Fitting a nanobody to ArdR

How does a binder grip a surface where aromatic rings, exposed backbone and charges of both signs lie side by side? This site on the bacterial antirestriction protein ArdR asks each side chain to suit its neighbours in both shape and charge.

Target sequence: MQFKKKIADEFRQNERPDLKGGVVVIFENEVSGWMNELRDPQHWEPGCVAIDENNKMWLAVGGNPYDGAMEWRKIPEARIARK

Starting nanobody: QVQLVESGGGLVQAGDSLRLSCAASGRTSSILAMAWFRQAPGKEREFVAAINFIARKTYYADSVRGRFTISKDNAKNTVNLRMNSLKSEDTAIYYCAADDSAYGIEYFKEDWFAYWGQGTQVTVSS

Predicted complex (target, then binder):
Amino acid sequence: MQFKKKIADEFRQNERPDLKGGVVVIFENEVSGWMNELRDPQHWEPGCVAIDENNKMWLAVGGNPYDGAMEWRKIPEARIARK
Amino acid sequence: QVQLVESGGGLVQAGDSLRLSCAASGRTSSILAMAWFRQAPGKEREFVAAINFIARKTYYADSVRGRFTISKDNAKNTVNLRMNSLKSEDTAIYYCAADDSAYGIEYFKEDWFAYWGQGTQVTVSS
């Protein structure tokens, strides 16, 4: 989870500082996309992690890579902070 | 507000190649993904190809993989679809689509895209 935060921060700071707010979505340690707000889990393959500007994270779970995920499951903040 | 205009459609023979272009205008800086869909007579509109500008990845429907190539022109908000080895079943109206989000998935649905062109006819005679 910590290295996904680094990837998202680098994207927001260096690649697309014009894309404010929303969520940066990471899949297998690469930026997979961006949305202006967390929504529509079915647009994302399972295993995507969405990260907002406050470093809250959600995991795309259920479904498959063609139909998309069934839900965004919030990752507990205690688990994100764990070293 | 974004407008999309397709061009390059026409009548060709089976086995020929054809290149479609989609020019975007308006608030194009917000576009993060573009795609091609097609609709044959009596059928639902189906996904053909997509390009994710954020991930810099391309995606294809199985029916066109290896024959069609989606690409973005340098310094333009223009996306092309190079169609090789055309078959009669490729006959359809081809639509360009665009969206303000870039999705990470293997197959794209039409209702995910906010902006649409009016379409260009491709007819492949045998």

Numbering is sequential along each chain, not by an antibody scheme. All structures and binding effects here are computed, not measured, and may be mistaken.

Initially, the binder's CDR1 touches target Leu19 and Trp34, CDR2 reaches Phe11, Glu15, Ser32 and Gly33, and CDR3 runs from Trp34 past His43 to Tyr66. Every substitution is in the binder, and each mutant is made from and compared with the incumbent, the best design so far.

1. True or false: S101E strengthens binding. Prediction: false; affinity falls sharply. In CDR3, Ser101 hydrogen-bonds to target Arg39. Glutamate forms a salt bridge there but also approaches target Asp40, while binder Ala102 loses its backbone hydrogen bond to target Trp34, and packing on target Trp44 is lost. The longer side chain may displace the loop.

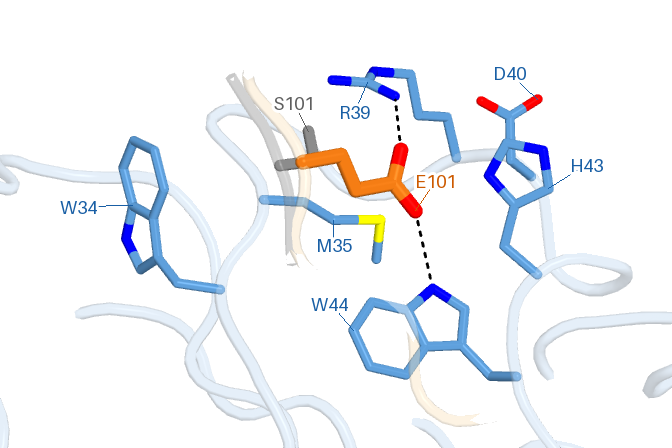
S101E near target Arg39 and Asp40, with the old side chain gray, the new one orange and target residues blue, as in all close-ups. Each close-up shows one of several predicted models, with close polar atoms joined by dashes; the text goes by what most predictions agree on, which may be fewer bonds.

2. Does binding weaken with N52Y, S101D and I105Y together? Prediction: yes, greatly. No reliable pose emerges. In the incumbent, CDR2's Asn52 hydrogen-bonds to the target's Ser32 backbone, and CDR3's Ile105 rests against target His43, Trp44 and Gly68. Two added rings could crowd these spots, but no substitution can be blamed individually.

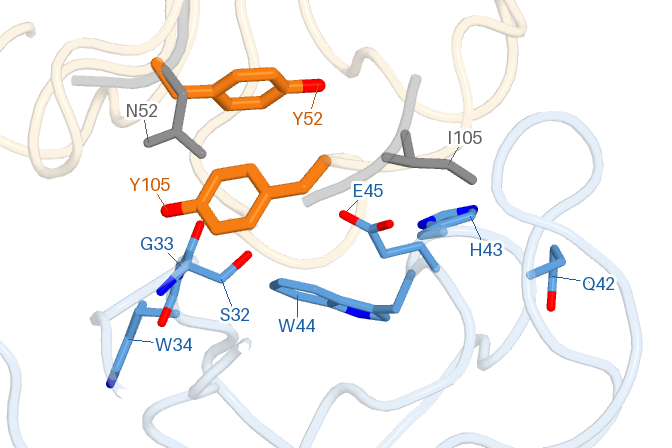
N52Y and I105Y, laid onto the incumbent's pose, near target Ser32, His43 and Trp44.

3. Which binds more strongly, E106M or the incumbent? Prediction: neither; they look equivalent. Methionine removes a like-charge pairing between CDR3's Glu106 and target Glu45, keeping the backbone hydrogen bond to target Pro65 and the packing on Pro65 and Tyr66. Removing that repulsion alone apparently gains little.

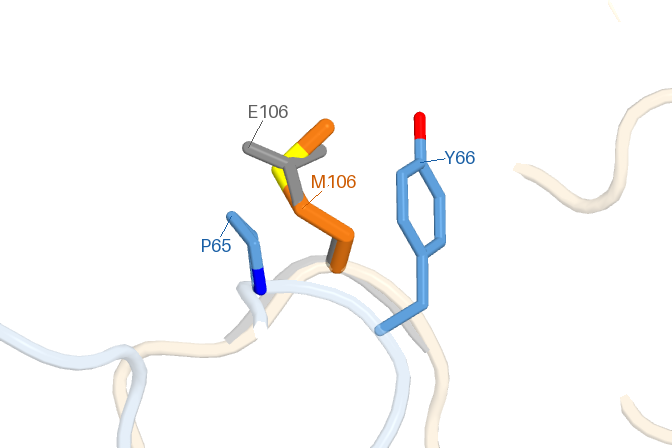
E106M beside target Pro65 and Tyr66.

4. True or false: combining R56M, S101L and Y103T raises affinity. Prediction: false; it drops steeply. The mutant cannot be placed with confidence. It gives up the groups behind three contacts: CDR2's Arg56 salt bridge with target Glu15, Ser101's hydrogen bond to target Arg39, and CDR3's Tyr103 packing on target His43 and Trp44. Their separate costs are unknown.

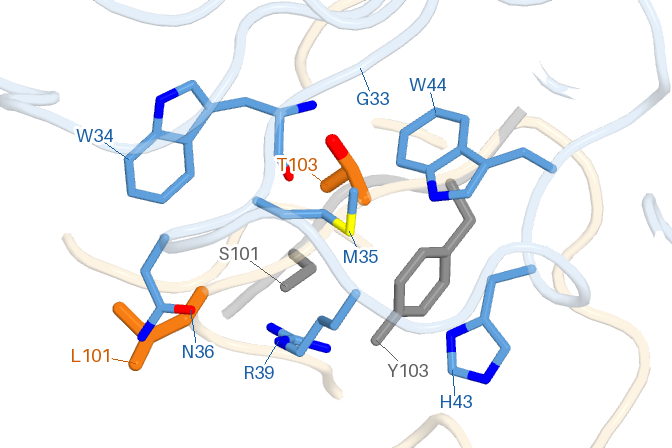
S101L and Y103T, laid onto the incumbent's pose, near target Met35, Arg39 and His43.

5. Does G104Y reduce binding? Prediction: yes, by a wide margin. Gly104, in CDR3, makes a backbone-to-backbone hydrogen bond with target Glu45. With tyrosine, the model finds no dependable arrangement, suggesting that a large ring cannot fit where the chains run so close.

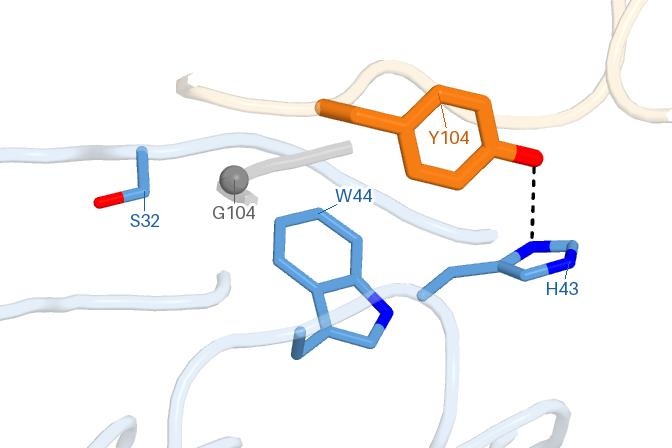
G104Y near target Ser32, His43 and Trp44.

6. How does the mutant with S29Y, R56Y and S101M rank? Prediction: the incumbent binds far more strongly. CDR1 position 29 only grazes target Arg16 with either side chain. Tyr56 loses the salt bridge to target Glu15 and finds no stable partner. Met101 packs against target Trp34, Met35 and Arg39 but drops the Arg39 hydrogen bond. Added packing may not repay these polar losses, though the effects are entangled.

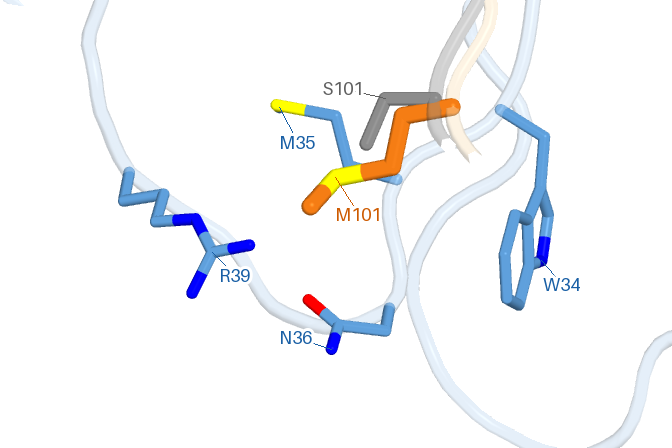
S101M among target Trp34, Met35 and Arg39.

7. True or false: G104A boosts affinity. Prediction: false; affinity goes down. Alanine keeps the backbone bond to target Glu45 and touches target Trp44, but neighbouring binder Ile105 loses its own Trp44 contact. The methyl group seems to trade one contact for another, which does not fully explain the decline.

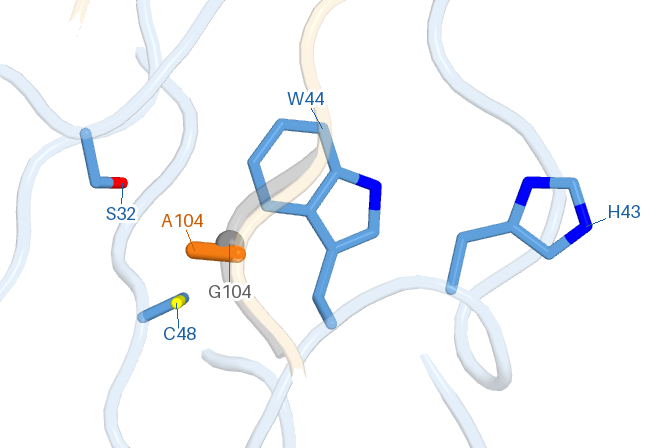
G104A near target Ser32, Trp44 and Cys48.

8. Does binding go down after E106R? Prediction: no, it goes up. Arginine turns the like-charge pairing with target Glu45 into a salt bridge and preserves the contacts with target Pro65 and Tyr66. Since neutral methionine changed little, the attraction probably supplies the gain. This mutant becomes the incumbent.

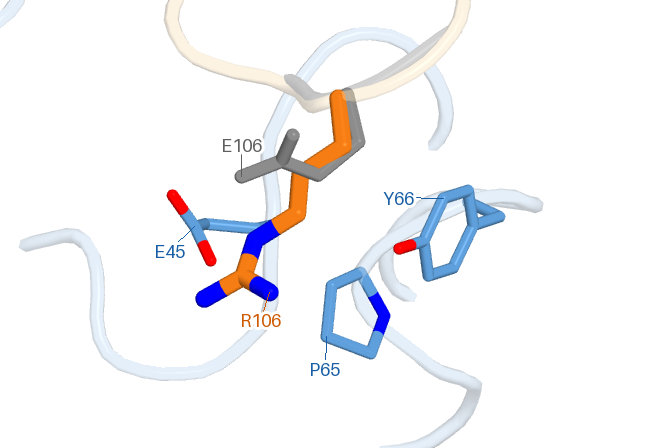
E106R with target Glu45, Pro65 and Tyr66.

9. Which binds better, Y107S or the incumbent? Prediction: they are about level. In the current incumbent, CDR3's Tyr107 only brushes target Pro65 and Tyr66, and serine does likewise. The ring appears to contribute little, and the incumbent stays.

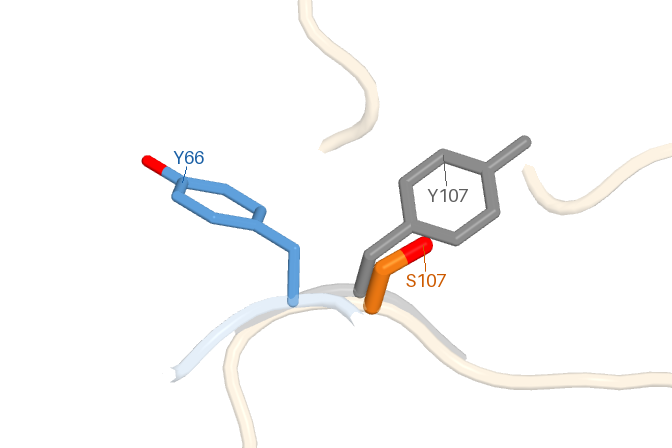
Y107S beside target Tyr66.

10. True or false: I54E tightens binding. Prediction: false; binding is much weaker. CDR2's Ile54 lies against target Phe11 and Gly33, and the glutamate mutant yields no trustworthy pose. Putting a carboxylate on this nonpolar patch would likely cost both hydration and hydrophobic contact.

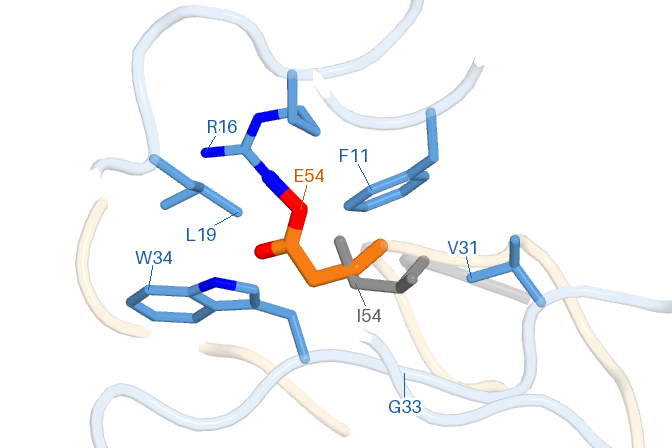
I54E near target Phe11, Leu19 and Gly33.

11. Is binding weaker with Y103L? Prediction: yes, it declines. Tyrosine packs against target His43 and Trp44, whereas leucine reaches only His43. Despite some new contacts nearby, binder Ser101 and Trp112 lose their hydrogen bonds to target Arg39 and His43, respectively. The ring may help position the surrounding loop.

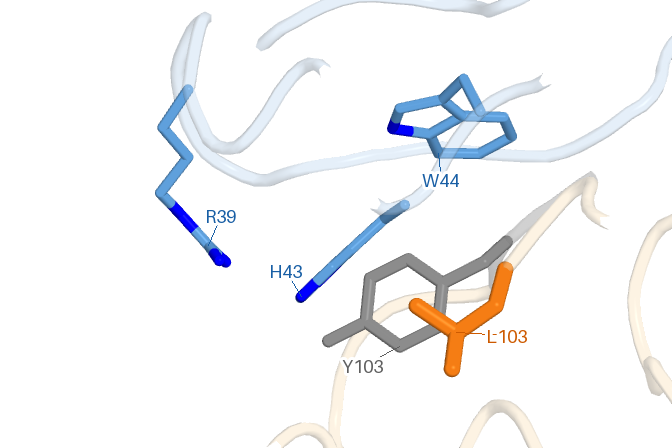
Y103L near target Arg39, His43 and Trp44.

12. How does I105S compare with the incumbent? Prediction: the incumbent binds more strongly. Isoleucine nestles against target His43 and Trp44, while serine scarcely reaches His43 and Pro65. Binder Arg106 also loses its backbone bond to target Pro65 and its packing on Tyr66. Isoleucine's nonpolar bulk probably steadies this stretch.

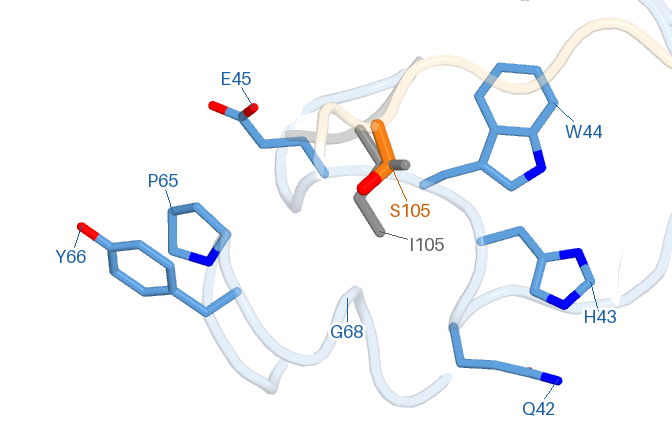
I105S near target His43, Trp44 and Pro65.

13. True or false: G104N increases affinity. Prediction: true; affinity rises. Asparagine retains the backbone bond to target Glu45 and packs against target Ser32 and Trp44, while binder Ile105 gains contact with target Gly68. It may fill space that alanine underfills and tyrosine overflows, although those were tried before E106R. G104N is carried forward.

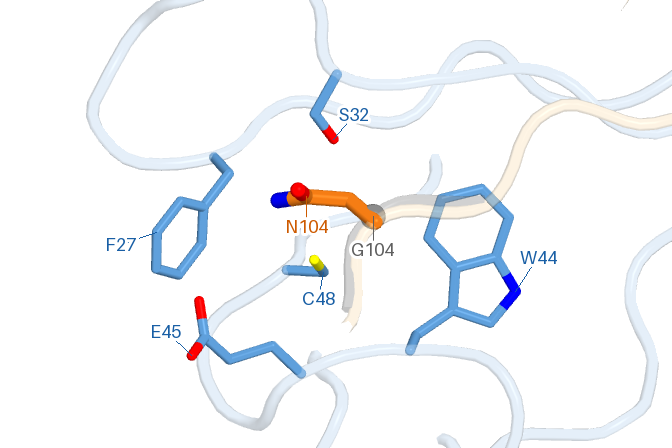
G104N among target Ser32, Trp44 and Glu45.

14. Do L32Q, S101D and A102S together weaken binding? Prediction: no, they strengthen it. CDR1's Gln32 largely gives up leucine's packing on target Leu19 and Trp34. Asp101 forms a salt bridge with target Arg39, despite nearby Asp40, and Ser102 hydrogen-bonds to the target's Trp34 backbone, replacing alanine's backbone-to-backbone bond. Binder Asn104 gains a backbone bond to target His43, while Tyr103 and Ile105 lose contact with target Trp44. Shorter aspartate may fit where glutamate did not, but no substitution earns sole credit. All three enter the incumbent.

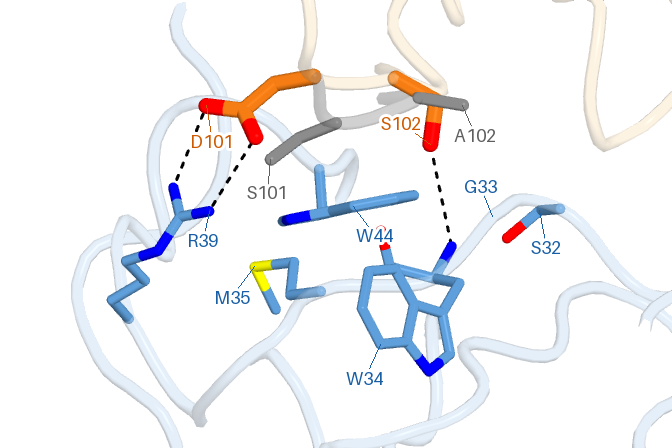
S101D and A102S near target Trp34, Met35 and Arg39.

15. Which ranks higher, S102T or the incumbent? Prediction: neither; they bind similarly. Threonine loses serine's hydrogen bond to the target's Trp34 backbone and only skims Ser32, Gly33, Trp34 and Trp44. That bond therefore seems dispensable, and serine is kept.

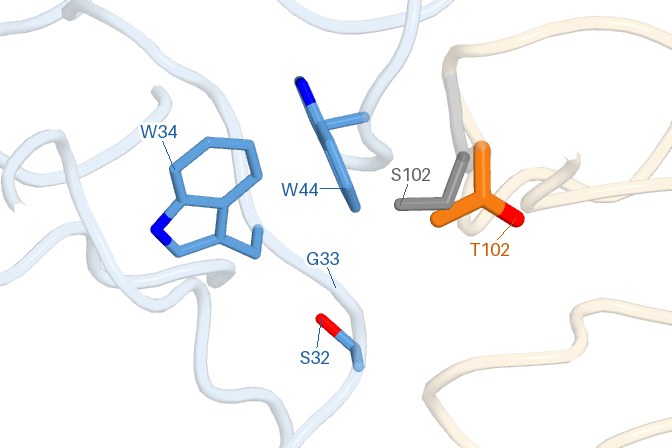
S102T near target Ser32, Gly33, Trp34 and Trp44.

16. True or false: D101Y improves binding. Prediction: false; affinity decreases. Tyrosine packs on and hydrogen-bonds to target Arg39, but cannot form aspartate's salt bridge. In this setting, the short side chain's charge pairing seems worth its closeness to target Asp40.

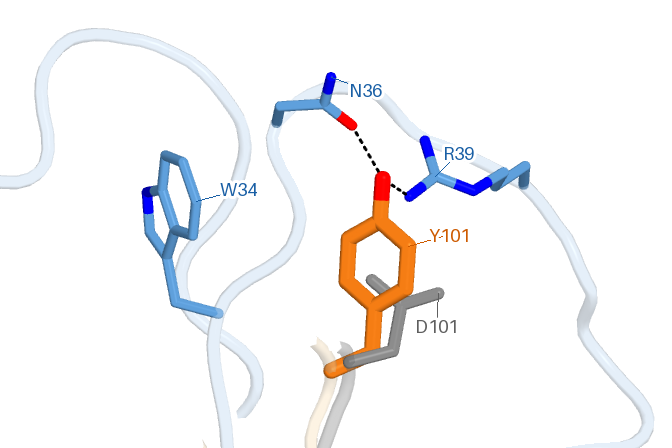
D101Y near target Trp34, Asn36 and Arg39.

17. Does affinity fall with D101L, Y103T and R106K combined? Prediction: yes, markedly. Leu101 packs on target Met35 and His43, abandoning Arg39. Thr103 still touches target His43 and hydrogen-bonds to its backbone. Lys106, though positive, retains only the packing on target Tyr66, losing the Glu45 salt bridge and the Pro65 contacts. Forfeiting both salt bridges is a plausible cause, but the substitutions are not tested separately.

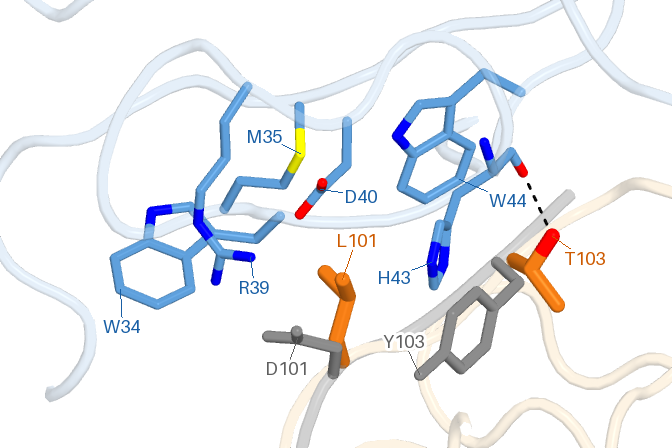
D101L and Y103T near target Met35, Arg39 and His43.

The best design overall is mutant 14, which carries L32Q, S101D, A102S, G104N and E106R. It has a confidently modelled interface and is predicted to bind far more strongly than the starting nanobody.

Final sequence: QVQLVESGGGLVQAGDSLRLSCAASGRTSSIQAMAWFRQAPGKEREFVAAINFIARKTYYADSVRGRFTISKDNAKNTVNLRMNSLKSEDTAIYYCAADDDSYNIRYFKEDWFAYWGQGTQVTVSS

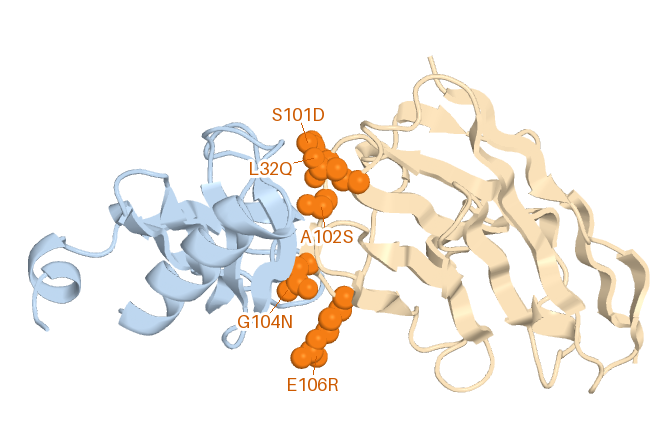
The final complex, with the target pale blue, the binder pale orange and side chains that differ from the start as orange spheres.

What does ArdR want from a binder? The predictions favor a CDR3 that hydrogen-bonds to the target backbone, with a matched charge on either side: a short aspartate at binder position 101 for target Arg39, and arginine at 106 for target Glu45. Between them, they favor tyrosine at 103 and isoleucine at 105 against target His43, and asparagine at 104 against target Ser32 and Trp44. In CDR2, they favor nonpolar Ile54 on target Phe11. Binder Arg56 and its salt bridge to target Glu15 also seem worth keeping, although that residue was never changed alone. Binder positions 102 and 107 tolerate the substitutions tried.

The predictions argue against glutamate at 54, glutamate or tyrosine at 101, alanine or tyrosine at 104, and trimming 103 to leucine or 105 to serine. A new salt bridge or packing contact appears to help most when the neighbouring backbone bonds survive it.